# Design review: a nanobody against a durum wheat epimerase/dehydratase domain protein

A tyrosine on a target helix marks this site, with several hydrophobic side chains of the starting nanobody gathered around it. The target is the NAD-dependent epimerase/dehydratase domain-containing protein of Triticum turgidum subsp. durum, possibly a single domain of it. Every structure and binding effect here comes from computational prediction, not measurement.

Target sequence: MDPCRIIDGEADETCWSDLEFCKNTKTAAEQAAWELAKERKLDLVVINPPLVLGPLLQTVVNASTLHTAKYLDGSMQTYTNAAQAYVHVWDVADAHVRAYEMPNAHGQYLCAGRTLHRSEVCCILAKFFLEYPVPTRCKEGAGEMKKGCRFSSRRIMELGVGITPASQCLYDTVTSLQDKGILPRRHADMS

Starting nanobody: QVQLVESGGGLVQAGGSLRLSCGASGTSFIFNIMGWYRQASGKQRELVASIHSRGYTKYADSVKGRFTISRDNAKNTVYLQMNSLKPEDTAVYYCKALRFTDDDIDQYWGQGTQVTVSS

Predicted structure:
Amino acid sequence: MDPCRIIDGEADETCWSDLEFCKNTKTAAEQAAWELAKERKLDLVVINPPLVLGPLLQTVVNASTLHTAKYLDGSMQTYTNAAQAYVHVWDVADAHVRAYEMPNAHGQYLCAGRTLHRSEVCCILAKFFLEYPVPTRCKEGAGEMKKGCRFSSRRIMELGVGITPASQCLYDTVTSLQDKGILPRRHADMS
Amino acid sequence: QVQLVESGGGLVQAGGSLRLSCGASGTSFIFNIMGWYRQASGKQRELVASIHSRGYTKYADSVKGRFTISRDNAKNTVYLQMNSLKPEDTAVYYCKALRFTDDDIDQYWGQGTQVTVSS
Repeated sequence: MDPCRIIDGEADETCWSDLEFCKNTKTAAEQAAWELAKERKLDLVVINPPLVLGPLLQTVVNASTLHTAKYLDGSMQTYTNAAQAYVHVWDVADAHVRAYEMPNAHGQYLCAGRTLHRSEVCCILAKFFLEYPVPTRCKEGAGEMKKGCRFSSRRIMELGVGITPASQCLYDTVTSLQDKGILPRRHADMS
Repeated sequence: QVQLVESGGGLVQAGGSLRLSCGASGTSFIFNIMGWYRQASGKQRELVASIHSRGYTKYADSVKGRFTISRDNAKNTVYLQMNSLKPEDTAVYYCKALRFTDDDIDQYWGQGTQVTVSS
């Protein structure tokens, strides 16, 4: 696990700039990109999102989309005691555009929305999508809920990128799955 | 108290056009998604069109190419331009708005406006 410096309960880009952290977490592809940028005298800018949700951009369900779908299709009887940061796919797209357009953009930018516990995720899904068998109980029982890591998006927001609420990330994901026929629409008595 | 008020309904000949408006009162926030649903006599309410605050739209197949949804975020108002109207478009049209927060979704409905398309 990467030792993240948490200031005011949030991690920021300085966690990624630590020399030891950079050595241990960067992929060969990322290292190659930075080396190429240096060699070509390019101003490389990197956008770091957490779990990306929203309307499907592909015809095939990916791991991020399965993260939400598993709570709706009856395959999960319980949710785990875990938390996850989310971000809307359109915010990530905006971040890339703004980073390309803004001459003062440089280095890394976290692009993250709210961190939600699985109980909060299931609560949102159950409230708004009554037709699905969303789990209501934690697998590990009624113990203390894990908080997870929160991330600061201050730097990307200073470039003018807005952050979409986590409930909308979930809503847009589910409605996209319904539109593509991956999740069934059921006849609901309420509108 | 949040209220959605539709306007612009009425009687129109087939092939004609109408523009529906839905304005919000009792709120200072901008809705994340606004849209139009319709309910014909004896049928279930169905989505006609929806639009995100960022401009992304959805349309029912039956209205695609004929109807255009738009919004004015500053006025918190959604519009439905309905062209090439058919008798099958006859229904009560309802405005719907959604507000998202990190842990909740608030849903609001208007009272509806009648659209009647004569042949």

Numbering is sequential along each chain and follows no antibody scheme. The tyrosine is target Y171, contacted by binder I33, L98, F100 and I105. CDR3 also hydrogen-bonds to target A166 and S167, while CDR2 reaches target W90, D91 and D179. Each candidate is made from and compared with the working design, the best one so far.

## 1. I33M

I33M, in CDR1, is predicted to be neutral and is not kept. Isoleucine rests against target Y171, whereas methionine only grazes target Q168 and D172. Hydrogen bonds from binder R54 to target T164 and between the backbones of binder D102 and target S167 also disappear, apparently at little cost.

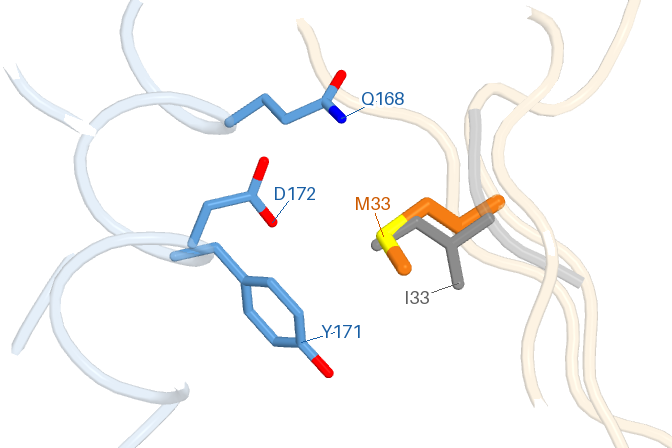
I33M beside target Q168, Y171 and D172, with the old side chain gray, the new one orange and target residues blue. These views use one predicted model apiece and draw its polar contacts as dashes; only those that persist from model to model count as bonds in the text.

## 2. F100Y+T101S

With F100Y+T101S in CDR3, predicted affinity decreases sharply, and the pair is dropped. Binder F100 nestles among target P165, S167, Q168 and Y171, and the backbone of binder T101 hydrogen-bonds to target S167. The altered nanobody cannot be placed reliably on the target, so its contacts are unknown, and this candidate alone cannot apportion the loss.

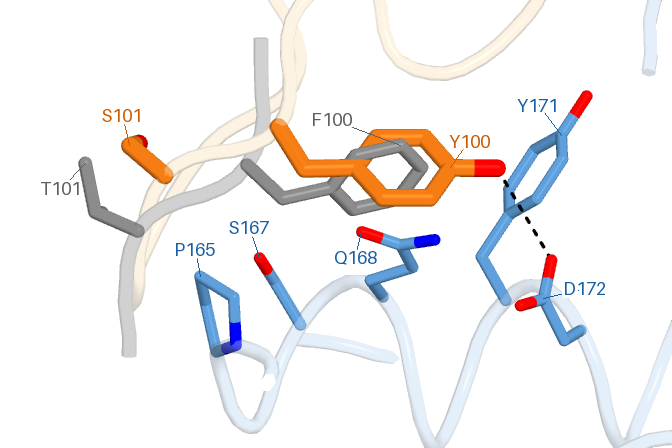
F100Y+T101S with target P165, S167, Q168, Y171 and D172.

## 3. K58R

K58R, in CDR2, is computed to be favorable and enters the working design. Arginine keeps the salt bridge that lysine makes with target D179 and adds packing against target T175 and D179. Its broad guanidinium group probably covers this helix surface better while supplying the same charge. The gain comes despite binder R54 losing its hydrogen bond to target T164.

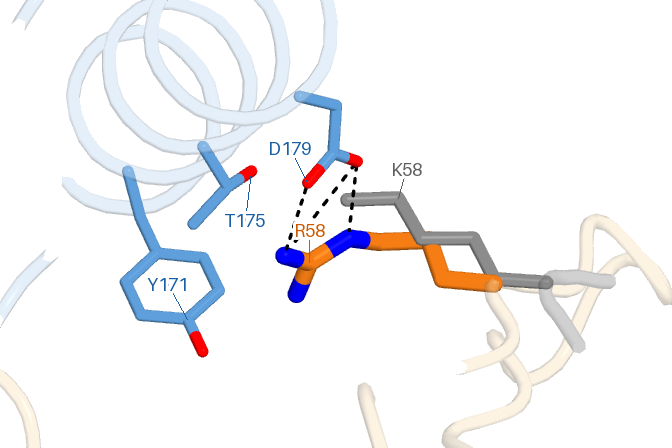
K58R with target Y171, T175 and D179.

## 4. D103Y

D103Y, in CDR3, gives a better predicted binder and is carried forward. The aspartate only brushes target I124, and in the starting design it lies near the like charge of target E120. Tyrosine lies against target R114, L116 and E120, so relief of repulsion and added packing may both contribute. Elsewhere, binder framework residue Q44 meets target H187, and binder D102 loses its backbone hydrogen bond with target S167.

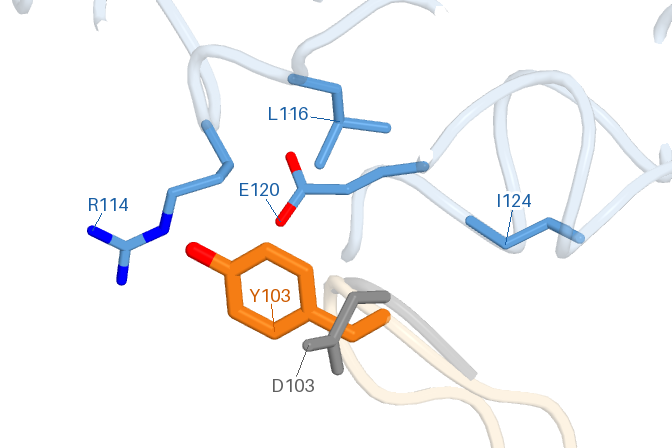
D103Y with target R114, L116, E120 and I124.

## 5. R54Y

R54Y, in CDR2, leaves predicted affinity about the same, so arginine stays. It packs against target W90 and forms salt bridges with target D91 and D94, while tyrosine finds no stable contact. Binder Q44 also leaves target H187. The contacts do not explain why these losses cost so little, although salt bridges often contribute modestly when water competes for the charges.

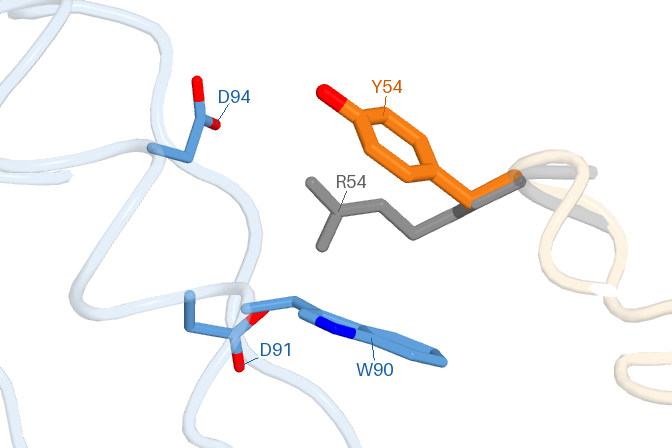
R54Y with target W90, D91 and D94.

## 6. F100W+I105V

The CDR3 pair F100W+I105V is predicted to be strongly deleterious and is discarded. Tryptophan keeps the phenylalanine's neighbors and adds target F128 and M190. Valine also touches those residues but gives up the isoleucine's contacts with target I124, S167 and Y171.

Binder R54 and D102 regain hydrogen bonds, but binder I33, Q44 and H52 lose interactions with target Y171, H187 and D172, respectively. The larger ring may shift how the nanobody sits, though neither substitution is isolated here.

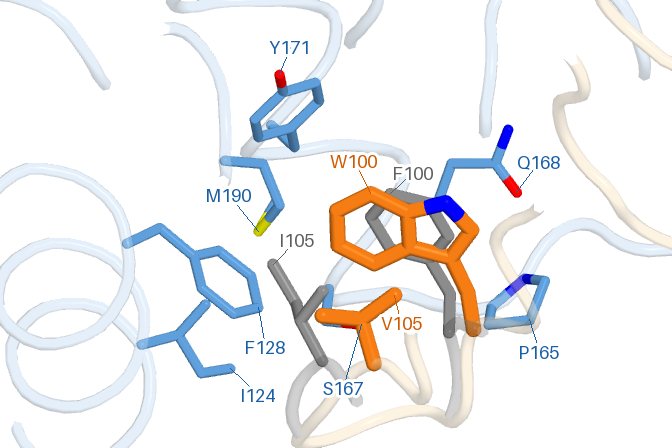
F100W+I105V with target I124, F128, P165, S167, Q168, Y171 and M190.

## 7. D104G

D104G, in CDR3, is computed to be unfavorable, and aspartate is retained. Glycine preserves the backbone hydrogen bond to target S167 but cannot form the salt bridge with target K127. That missing charge pair is the likeliest cause, perhaps along with greater loop flexibility.

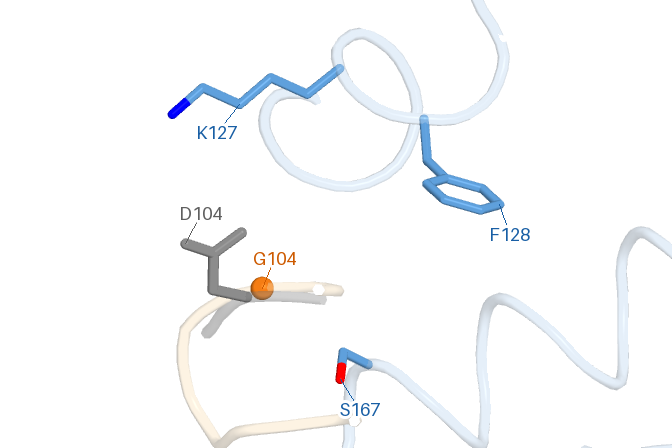
D104G with target K127, F128 and S167.

## 8. D102S

Predicted affinity decreases with D102S, in CDR3, so it is set aside. Aspartate lies against target R114, pairs with its charge and hydrogen-bonds to the backbone of target A166. Serine keeps only the packing, which suggests that a small neutral hydroxyl cannot stand in for the carboxylate.

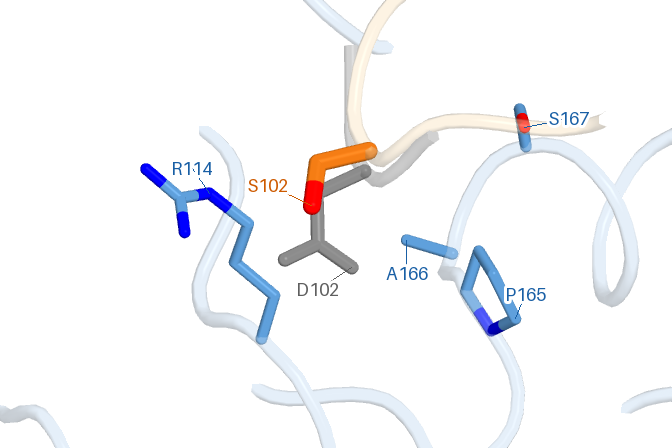
D102S with target R114, P165, A166 and S167.

## 9. Y103L+I105L

Y103L+I105L, both in CDR3, is predicted to be neutral, and the working design stands. Binder L103 keeps contact with target E120 but not R114 or L116. Binder L105 keeps target F128 and Y171 but not I124 or S167.

Meanwhile binder F100 reaches target F128, binder H52 moves from target D172 to Q168, and binder R54 trades its salt bridge with target D94 for a hydrogen bond to the target G162 backbone. These adjustments may offset the lost packing, or much of the benefit at position 103 may come from simply removing the acid.

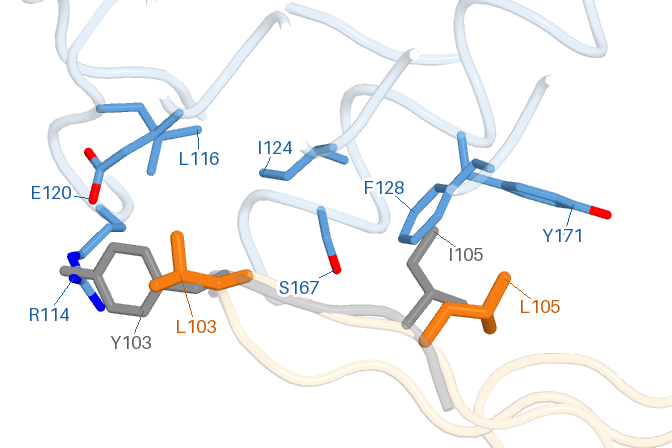
Y103L+I105L with target R114, L116, E120, I124, F128, S167 and Y171.

## 10. D102F

D102F, in CDR3, makes a poorer predicted binder and is not adopted. The ring still leans on target R114, but the salt bridge and the hydrogen bond to target A166 are gone. Binder Y103 gains a hydrogen bond to target E120 while leaving R114, and binder Q44 parts from target H187. Bulk appears to be no replacement for the aspartate's polar interactions.

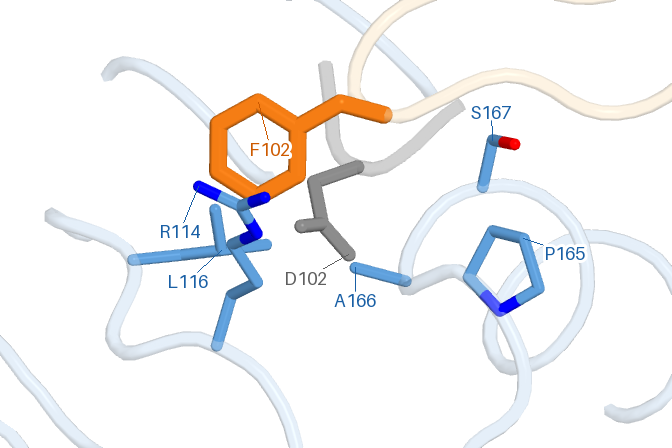
D102F with target R114, L116, P165, A166 and S167.

## 11. H52D

H52D, in CDR2, is computed to make little difference, so histidine remains. It contacts target W90 and D172 and hydrogen-bonds to the latter, whereas aspartate puts a like charge near that acid. Binder R54 gains a hydrogen bond to target T164 but loses target D94, and binder Q44 loses target H187. These contacts do not account for the absence of a penalty.

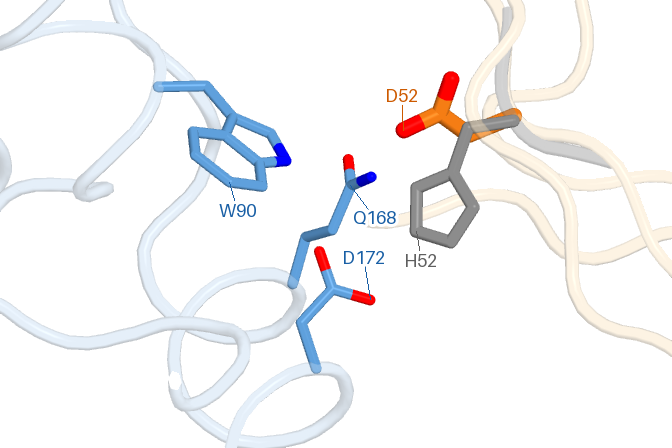
H52D with target W90, Q168 and D172.

## 12. K96L+D102F

K96L+D102F, in CDR3, is predicted to be deleterious and is left behind. Binder K96 hydrogen-bonds to the backbone of target S191, while leucine has no persistent partner. Binder F102 packs against target R114 and P165 and gains a backbone hydrogen bond with target S167, but lacks the aspartate's salt bridge and its bond to target A166. Binder Y103 again hydrogen-bonds to target E120. Since D102F is unfavorable alone, it could explain the result without any harm from K96L.

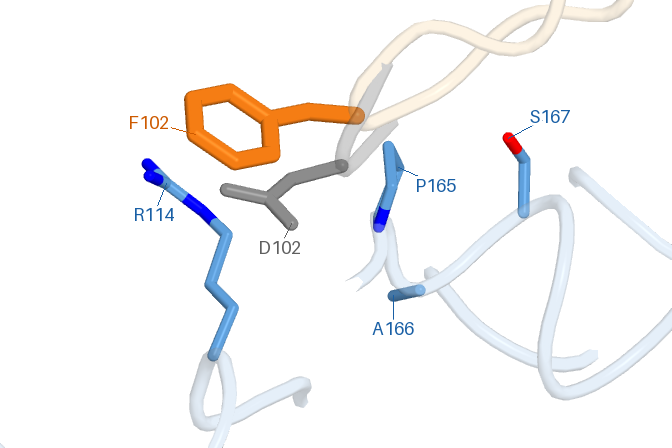
The D102F substitution with target R114, P165, A166 and S167.

## 13. I33W+H52F

I33W+H52F, spanning CDR1 and CDR2, yields a much poorer predicted binder and is rejected. Tryptophan scarcely reaches target Y171, against which isoleucine packs. Phenylalanine touches target W90, Q168 and D172 but cannot make the histidine's hydrogen bond. Binder R54 loses target W90 and D94 while gaining a bond to T164, and binder R58 lifts off target T175.

Both positions tolerate lost contacts in earlier single substitutions, so the added bulk is a more plausible cause, though it cannot be assigned to either ring.

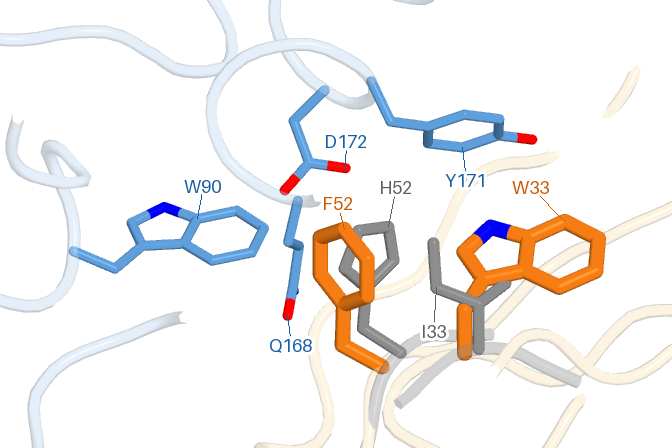
I33W+H52F with target W90, Q168, Y171 and D172.

## 14. F100Y

F100Y alone, in CDR3, is computed to be highly unfavorable, and phenylalanine stays. Its packing among target P165, S167, Q168 and Y171 gives way to a complex too uncertain to interpret. This substitution is therefore enough to reproduce the large loss seen with F100Y+T101S. The site may lack room or a partner for the hydroxyl, and limited room would also fit the candidate containing F100W.

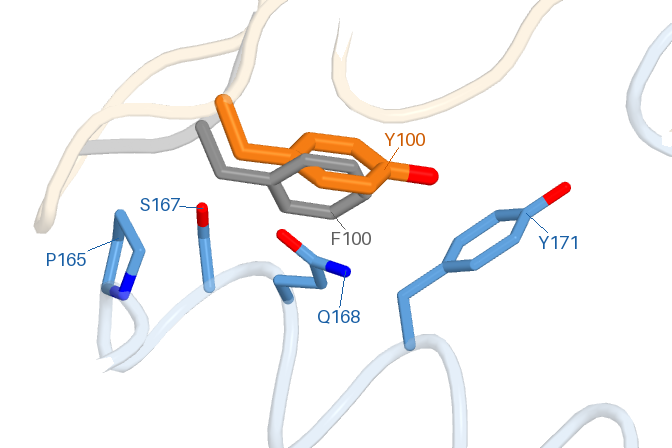
F100Y with target P165, S167, Q168 and Y171.

## 15. N32D+I105K

Predicted affinity increases with N32D+I105K, in CDR1 and CDR3, and both join the working design. Binder D32 rests against target Q168 in place of the asparagine's hydrogen bond. Binder K105 retains target F128 but releases I124, S167 and Y171.

Elsewhere, binder F100 gains target F128, binder R54 hydrogen-bonds to the backbone of target W90, and binder D102 recovers its backbone bond with target S167, while binder Q44 loses target H187. The benefit may come from this resettling of neighbors, and neither substitution can be credited alone.

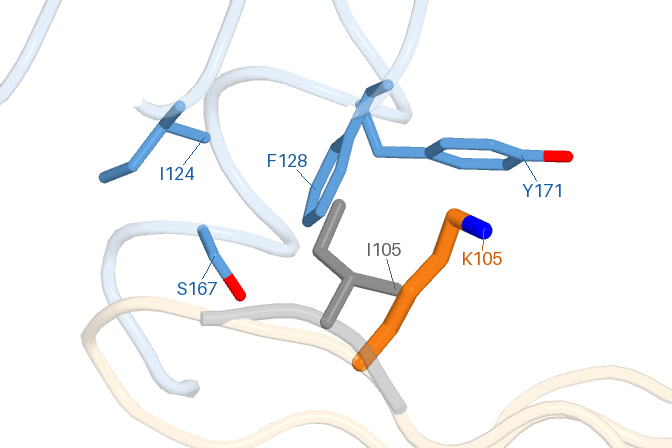
The I105K substitution with target I124, F128, S167 and Y171.

## 16. L98P+D102L

L98P+D102L, in CDR3, is predicted to be severely deleterious and is not kept. Proline loses the leucine's contact with target Y171. Binder L102 keeps packing against target R114 and the backbone bond with target S167, but forfeits the salt bridge and the bond to target A166. Binder R54 also loses its polar links to target W90 and D91. Removing the carboxylate probably hurts as before, and proline may add to this by distorting the loop.

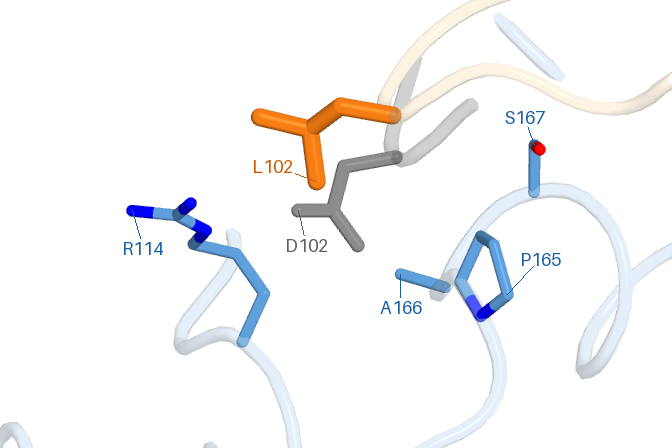
The D102L substitution with target R114, P165, A166 and S167.

## The resulting design and what the target wants

The best design is candidate 15, carrying N32D+K58R+D103Y+I105K. It is a far better predicted binder than the start, and its interface is modelled with confidence.

Final sequence: QVQLVESGGGLVQAGGSLRLSCGASGTSFIFDIMGWYRQASGKQRELVASIHSRGYTRYADSVKGRFTISRDNAKNTVYLQMNSLKPEDTAVYYCKALRFTDYDKDQYWGQGTQVTVSS

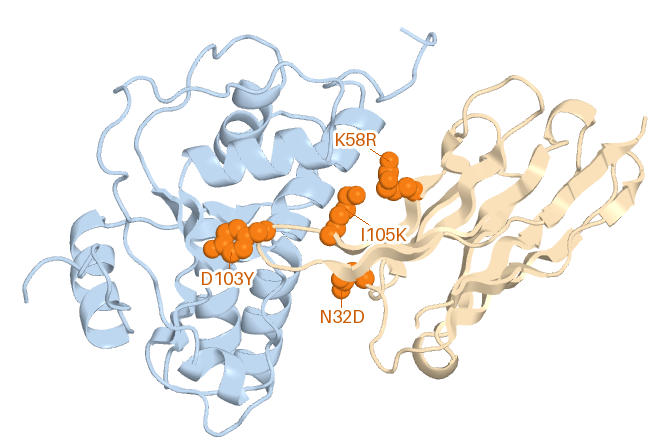
The whole final complex, with the target pale blue, the binder pale orange and side chains that differ from the start as orange spheres.

The predictions favor an interface built around CDR3. They prefer phenylalanine at binder position 100, seated among target F128, P165, S167, Q168 and Y171, with binder I33 and L98 also covering that tyrosine. They favor aspartate at binder 102, facing target R114 and the A166 backbone, and at binder 104, facing target K127. Between these, position 103 does better with an uncharged side chain that packs near target E120: tyrosine, or possibly leucine. In CDR2, arginine is preferred to lysine at 58, against target T175 and D179.

Binder positions 33, 52 and 54 each tolerate the single substitution tried, and 105 accepts lysine alongside N32D or leucine alongside Y103L. The predictions argue against tyrosine at 100 and against removing either acid at 102 or 104. They also strongly disfavor F100W+I105V, I33W+H52F and L98P+D102L, which suggests keeping larger rings and proline away from the cluster around target Y171.